# Reading a Designed Interface on Acyl Carrier Protein

## The starting design and how it sits

The target is acyl carrier protein from Leeia, a small helical protein whose relatives carry growing fatty acid chains on a conserved serine. Both the structures and the binding outcomes described here are computational estimates, and none has been measured.

Target sequence: MTDQTILDHIKQILSENFEIEPERVHAGANLFTEFDLDSIDAVELAIGLQKLTGRRIQPQDFKEVRTVGDVIAAVQQLLAA

The binder is a 79-residue helical minibinder.

Starting binder sequence: NNYNSEEVVKLIKDIIELVDRLVREVAKKKPEFADLAIFYRKFVLERIEELKDGEDAKEDLERLKKRAERIADKLLDDQ

Backbone model:
């Protein structure tokens, strides 16, 4: 799965669940400071990403995540394992 | 309390029962999501404590309940 495909799914989840314009979503965007997401939102995003990848996402996998780019990298690591 | 405390108490109880059921049913039917369901419950309980004494507690808790219901449906009714 390519980085662009992952980014497009992140955009879709953020738009549908949190009403964030896809144009605002780029690798450098901080989920918590720029989009005002909280811990519940982060788990909802992780649920969507686990459905997308078919790979188990654990709470510690998103403990270090802050930006959209961090999410993309975490998903790629899950897919490579 | 001026926040319709009977309604707020019922909403809190409903949300707790919902997320407790979510964790149990996910562990049985969708064990790959079990860790996420446990964390979802944890954060929902923390959010209840933040919202329950607020000026708009009823509306905020109603939104939280609907949000939790949608996630439960997505996890347990997945096609």

In the predicted complex, the binder's helix 2 and helix 3 supply most of the contacts. On helix 2, Leu36 lies against the target's Ala46, Ile47 and Gln50, Phe39 meets Pro59, Tyr40 covers Ile40, Val43 and Glu44, and Phe43 reaches Ser39, Ile40 and Val43. Charge matters too: the binder's Arg47 and Arg67 pair with the target's Asp38, and Arg67 also with Asp41. On helix 3, Ile71 and Leu75 add greasy contacts, and Lys74 hydrogen-bonds to the target's Asn17. In the loop before helix 2, Phe33 rests near the target's Lys51.

Each step below changes one binder residue in the best design so far, called the template.

## The C-terminal tail and the middle of helix 2

Step 1 changes aspartate 78 to alanine, in the tail after helix 3. The predicted effect is neutral, and the template stays as it was. Asp78 only grazes the target's Lys51, and Ala78 has no steady contact at all. The aspartate's negative charge could in principle attract that lysine, but so loose a contact probably contributes little.

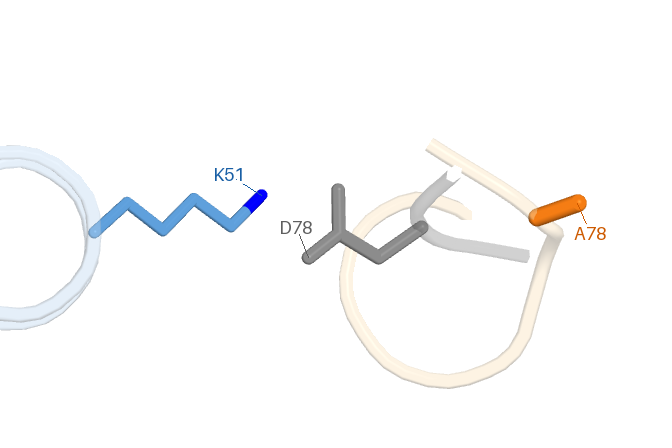
Aspartate 78 to alanine on the binder, with the target's Lys51. Only one of the repeated predictions is pictured each time, with dashes for its possible hydrogen bonds; the description keeps to bonds found in a majority of the models.

Step 2 changes tyrosine 40 to proline, midway along helix 2. The predicted effect is strongly negative, so the tyrosine stays. Tyr40 covers the target's Ile40, Val43 and Glu44, while Pro40 keeps only Val43. Proline also fits poorly inside a helix, so the harm may come from a disturbed helix as well as the lost contacts.

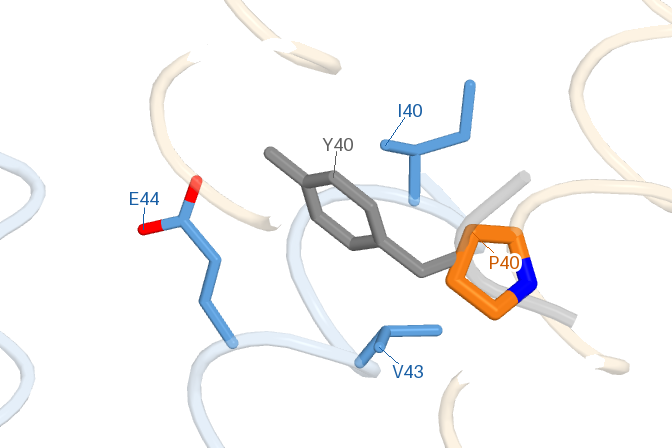
Tyrosine 40 to proline on the binder, with the target's Ile40, Val43 and Glu44.

Step 3 changes leucine 36 to phenylalanine, one helical turn before Tyr40. The predicted effect is negative, and the leucine is kept. Phe36 holds every contact Leu36 had, with the target's Ala46, Ile47 and Gln50, and adds Ile57 and Pro59. More contact does not mean a better prediction here; perhaps the larger ring is simply too bulky for this spot.

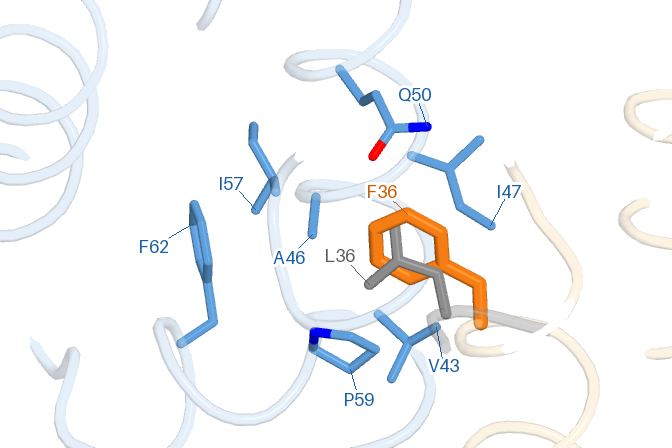
Leucine 36 to phenylalanine on the binder, among the target's Ala46, Ile47, Gln50, Ile57 and Pro59.

## The charged end of the interface

Step 4 changes arginine 47 to glutamate, further along helix 2. No real predicted effect appears, and the template is unchanged. Arg47 forms a salt bridge with the target's Asp38; Glu47 instead places a negative charge near that negative residue. This would be expected to hurt, and the contacts do not show why it doesn't, although both side chains still lie against the target's Ile40.

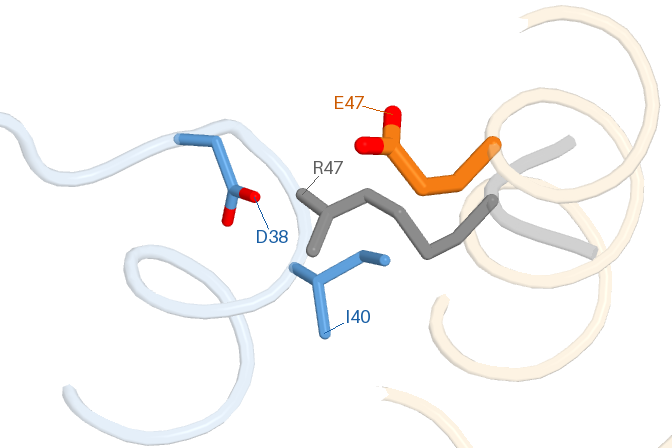
Arginine 47 to glutamate on the binder, with the target's Asp38 and Ile40.

Step 5 changes phenylalanine 43 to histidine, one turn before Arg47. The predicted effect is again close to nil, and phenylalanine remains. Phe43 touches the target's Ser39, Ile40 and Val43. His43 gives up the two greasy residues but hydrogen-bonds to Ser39, while the binder's Arg47 now also lies against Asp38. The new polar contact may offset the lost greasy ones.

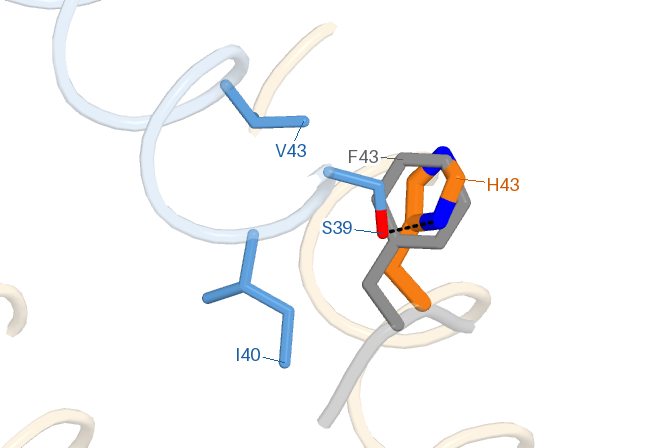
Phenylalanine 43 to histidine on the binder, with the target's Ser39, Ile40 and Val43.

Step 6 changes arginine 67 to leucine, on helix 3. The predicted effect is negative, and the arginine stays. Arg67 makes salt bridges with the target's Asp38 and Asp41 and lies along Ile40; Leu67 retains only Ile40. The binder's Lys74 gains a salt bridge with Glu44, but that evidently does not make up the difference. A neutral side chain cannot answer two acids, which is the likely cost.

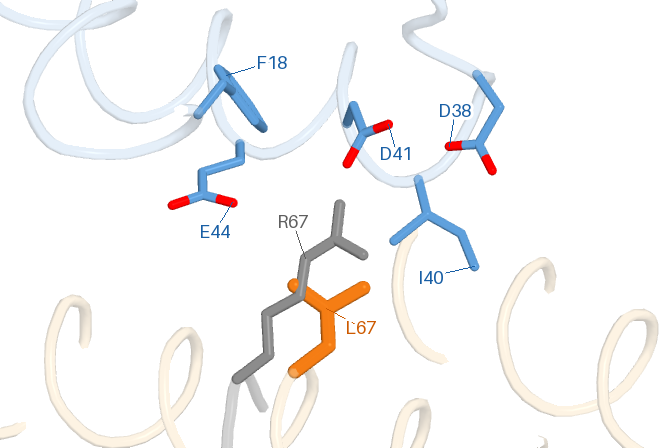
Arginine 67 to leucine on the binder, with the target's Asp38, Ile40 and Asp41.

## Helix 2, from its first turn to its middle

Step 7 changes tyrosine 40 to leucine. The predicted effect is strongly positive, and Leu40 is carried forward in the template. At first sight the contacts argue otherwise: Tyr40 covered the target's Ile40, Val43 and Glu44, while Leu40 just skims Ile40 and Val43. Elsewhere, the binder's Lys74 gains a salt bridge with Glu44. Leucine is greasy and, unlike proline, comfortable in a helix, which may help, but the contacts alone do not explain so large a gain.

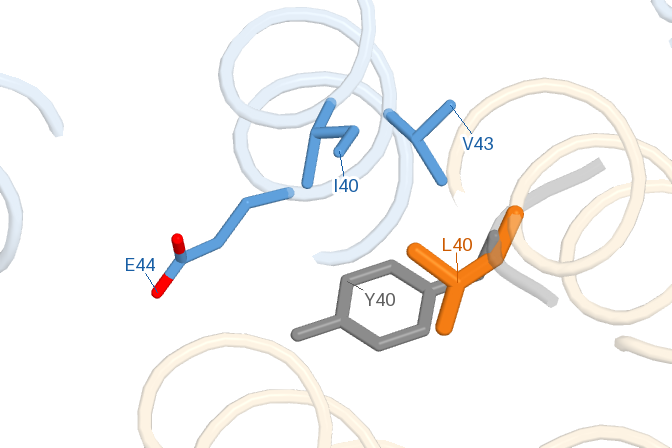
Tyrosine 40 to leucine on the binder, with the target's Ile40, Val43 and Glu44.

Step 8 changes aspartate 35 to proline, at the start of helix 2. The predicted effect is neutral, and the aspartate stays. In the current template, Asp35 forms a salt bridge with the target's Arg56 and a hydrogen bond to Gln58. Pro35 makes only light contact with Arg56, Ile57 and Gln58, and the backbone hydrogen bond from the binder's Pro31 to Arg56 disappears. Why these losses cost so little is not clear from the contacts.

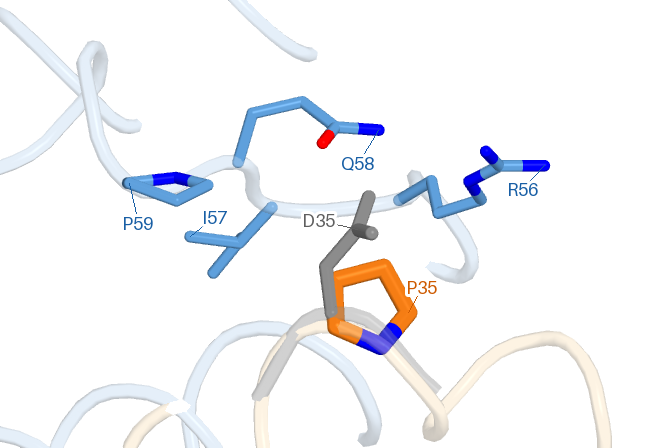
Aspartate 35 to proline on the binder, with the target's Arg56, Ile57 and Gln58.

Step 9 changes leucine 36 to alanine. The predicted effect is negative, and the template keeps its leucine. Leu36 now reaches the target's Ala46, Ile47, Gln50 and Ile57, whereas Ala36 touches only Ile47. The short side chain probably leaves too much of this greasy patch uncovered.

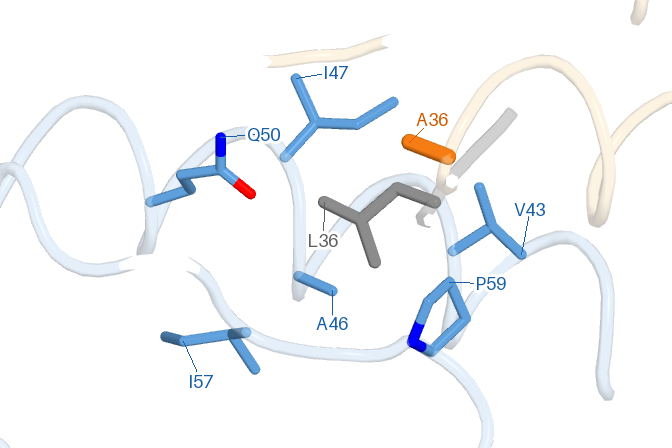
Leucine 36 to alanine on the binder, with the target's Ala46, Ile47, Gln50 and Ile57.

Step 10 changes leucine 36 to tyrosine. Here the predicted effect is strongly negative, and leucine stays again. Tyr36 keeps all four of leucine's contacts and adds hydrogen bonds to the target's Gln50 and to the backbone of Ile57. Yet the binder's Phe33 loses its contact with Ile47, and Pro31 loses its backbone hydrogen bond to Arg56. As with phenylalanine, the bulk of the ring may be the problem, here by unsettling its neighbors.

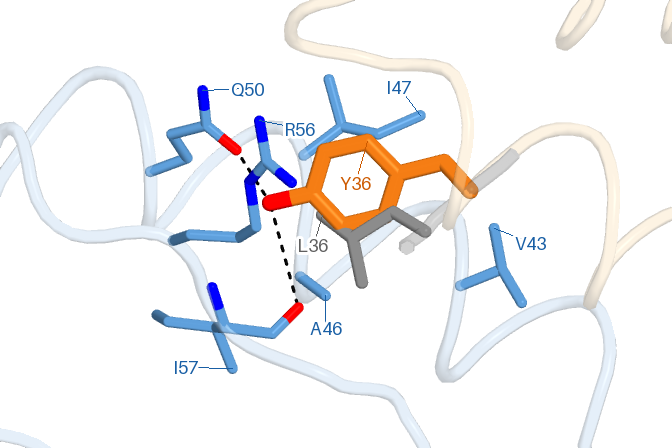
Leucine 36 to tyrosine on the binder, with the target's Ala46, Ile47, Gln50 and Ile57.

## Across helices 2 and 3

Step 11 changes phenylalanine 43 to tyrosine. The predicted effect is neutral, and phenylalanine remains. Both side chains lie against the target's Ser39 and Val43. The rings differ only by a hydroxyl group, which finds no new partner, so a similar result is unsurprising.

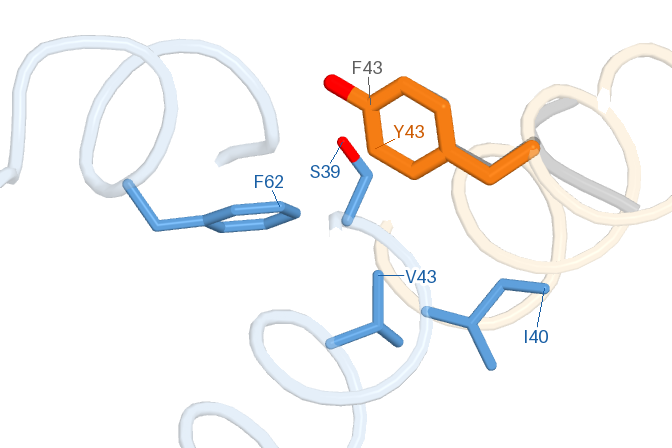
Phenylalanine 43 to tyrosine on the binder, with the target's Ser39 and Val43.

Step 12 changes leucine 64 to tryptophan, near the start of helix 3. The predicted effect is negative, and the leucine stays. Leu64 only brushes the target's Ile40, while Trp64 presses firmly against it. The binder's Leu40 and Ile71 also move onto Ile40, as Val44 leaves it. Trp64's size may force this reshuffling, at a cost greater than the contact it brings.

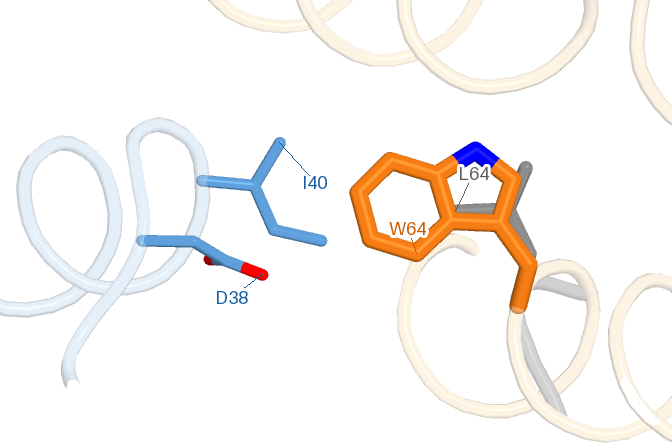
Leucine 64 to tryptophan on the binder, with the target's Asp38 and Ile40.

Step 13 changes isoleucine 71 to threonine, further along helix 3. The predicted effect is about nil, and the template is unchanged. Ile71 rests on the target's Glu44; Thr71 has only slight contact with Ile40, Glu44 and Ile47. Threonine is similar in size but more polar, and this spot seems to tolerate that.

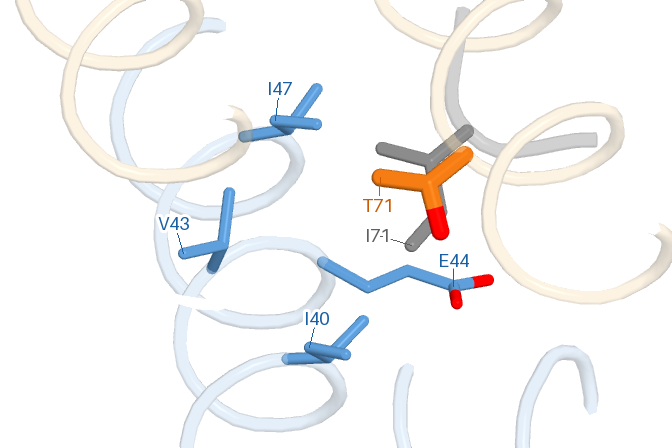
Isoleucine 71 to threonine on the binder, with the target's Ile40, Glu44 and Ile47.

Step 14 changes leucine 36 to isoleucine. The predicted effect is negative, and leucine holds its place. Ile36 still meets the target's Ala46, Ile47 and Gln50 but loses Ile57. The two side chains are equally greasy and equal in size, so the difference probably lies in their shape.

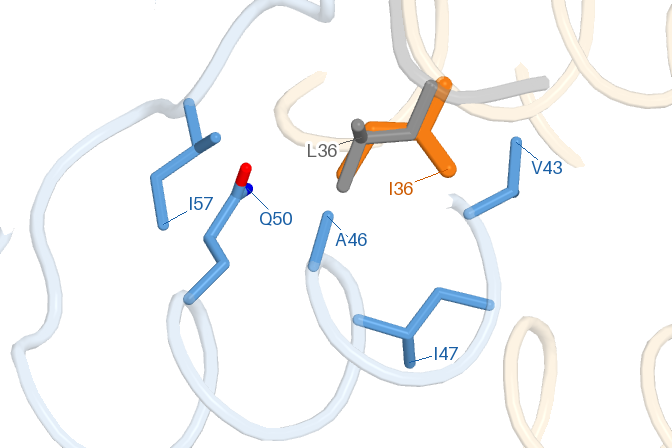
Leucine 36 to isoleucine on the binder, with the target's Ala46, Ile47, Gln50 and Ile57.

Step 15 changes leucine 75 to tyrosine, late in helix 3. The predicted effect is negative, and the leucine is kept. Both side chains lie against the target's Ile47, but with Tyr75 the backbone hydrogen bond from the binder's Lys74 to Lys51 is lost. The bulkier, more polar ring may fit less well here.

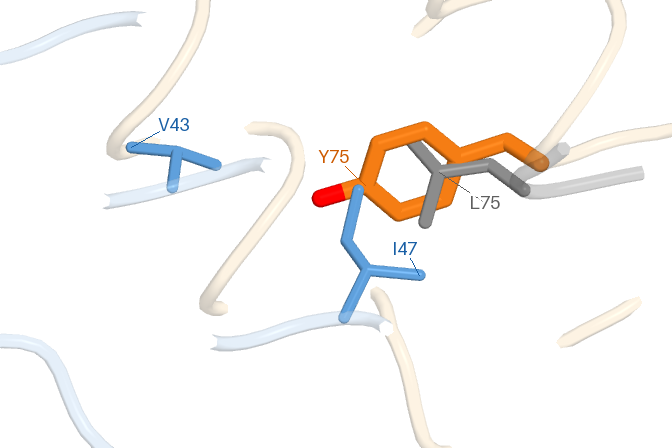
Leucine 75 to tyrosine on the binder, with the target's Val43 and Ile47.

## Position 39, facing the target's Pro59

Step 16 changes phenylalanine 39 to tyrosine, on helix 2. The predicted effect is neutral, and phenylalanine stays. Either ring lies against the target's Pro59, though the binder's Leu36 loses its contact with Gln50. Keeping the aromatic ring on the proline probably keeps the result much the same.

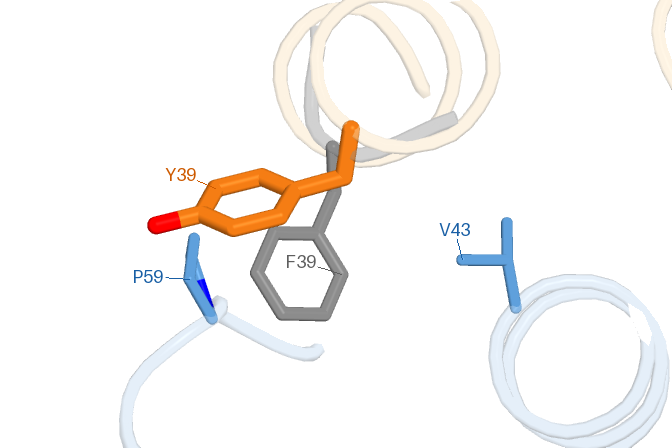
Phenylalanine 39 to tyrosine on the binder, with the target's Val43 and Pro59.

Step 17 changes phenylalanine 39 to glutamine. The predicted effect is positive, and Gln39 enters the template. Gln39 keeps the contact with the target's Pro59 and adds Val43, while the binder's Leu36 now reaches Phe62. An aromatic ring is evidently not required here, and the added contacts may account for the gain.

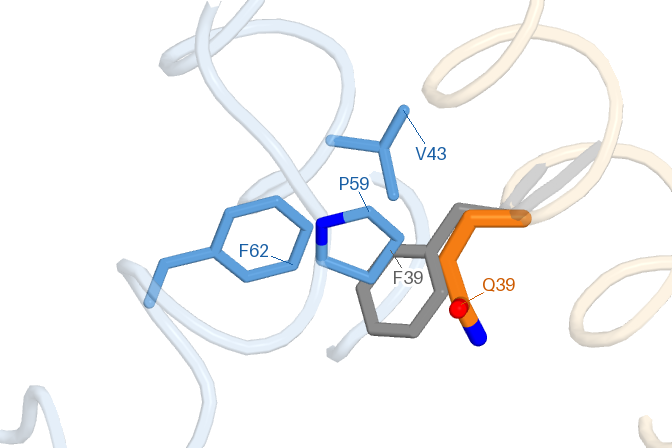
Phenylalanine 39 to glutamine on the binder, with the target's Val43, Pro59 and Phe62.

The best design overall is therefore the starting binder with two changes, tyrosine 40 to leucine and phenylalanine 39 to glutamine. Its predicted improvement over the start is large.

Final binder sequence: NNYNSEEVVKLIKDIIELVDRLVREVAKKKPEFADLAIQLRKFVLERIEELKDGEDAKEDLERLKKRAERIADKLLDDQ

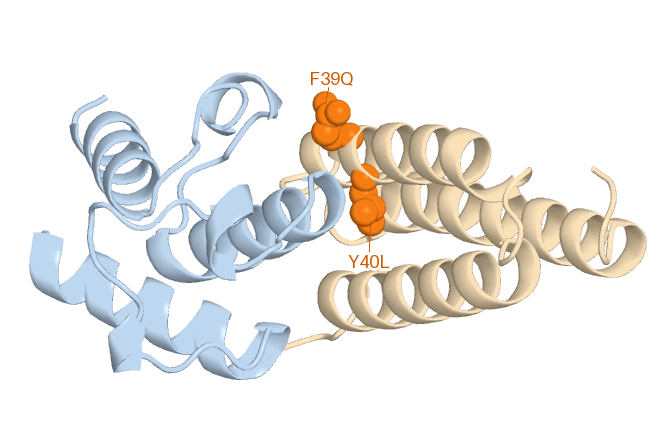
The whole final complex, with the target in pale blue, the binder in pale orange, and the side chains that differ from the start as orange spheres.

## What this target wants from a binder

The predictions favor a greasy, well-fitted core with positive charge around it. At binder position 36, facing the target's Ala46, Ile47, Gln50 and Ile57, they favor leucine: alanine, isoleucine, phenylalanine and tyrosine all rank lower, even when they add contacts. Position 40 also favors leucine, over tyrosine and especially over proline, which is best avoided in mid-helix. Position 39 favors glutamine over either aromatic ring tried.

On helix 3, arginine at position 67 is preferred to leucine, in keeping with the target's Asp38 and Asp41. Leucine is favored over tyrosine at position 75 and over tryptophan at position 64, so extra bulk there is a risk.

Other positions look forgiving. Position 43 accepts phenylalanine, tyrosine or histidine, and single swaps at 35, 47, 71 and 78 change little. The binder's Phe33, Arg70 and Lys74 also make contacts in the final model, but no change was tried there, so their importance remains open.

The broader lesson is to judge a side chain by its fit as well as its contacts: a longer contact list did not reliably bring a better prediction.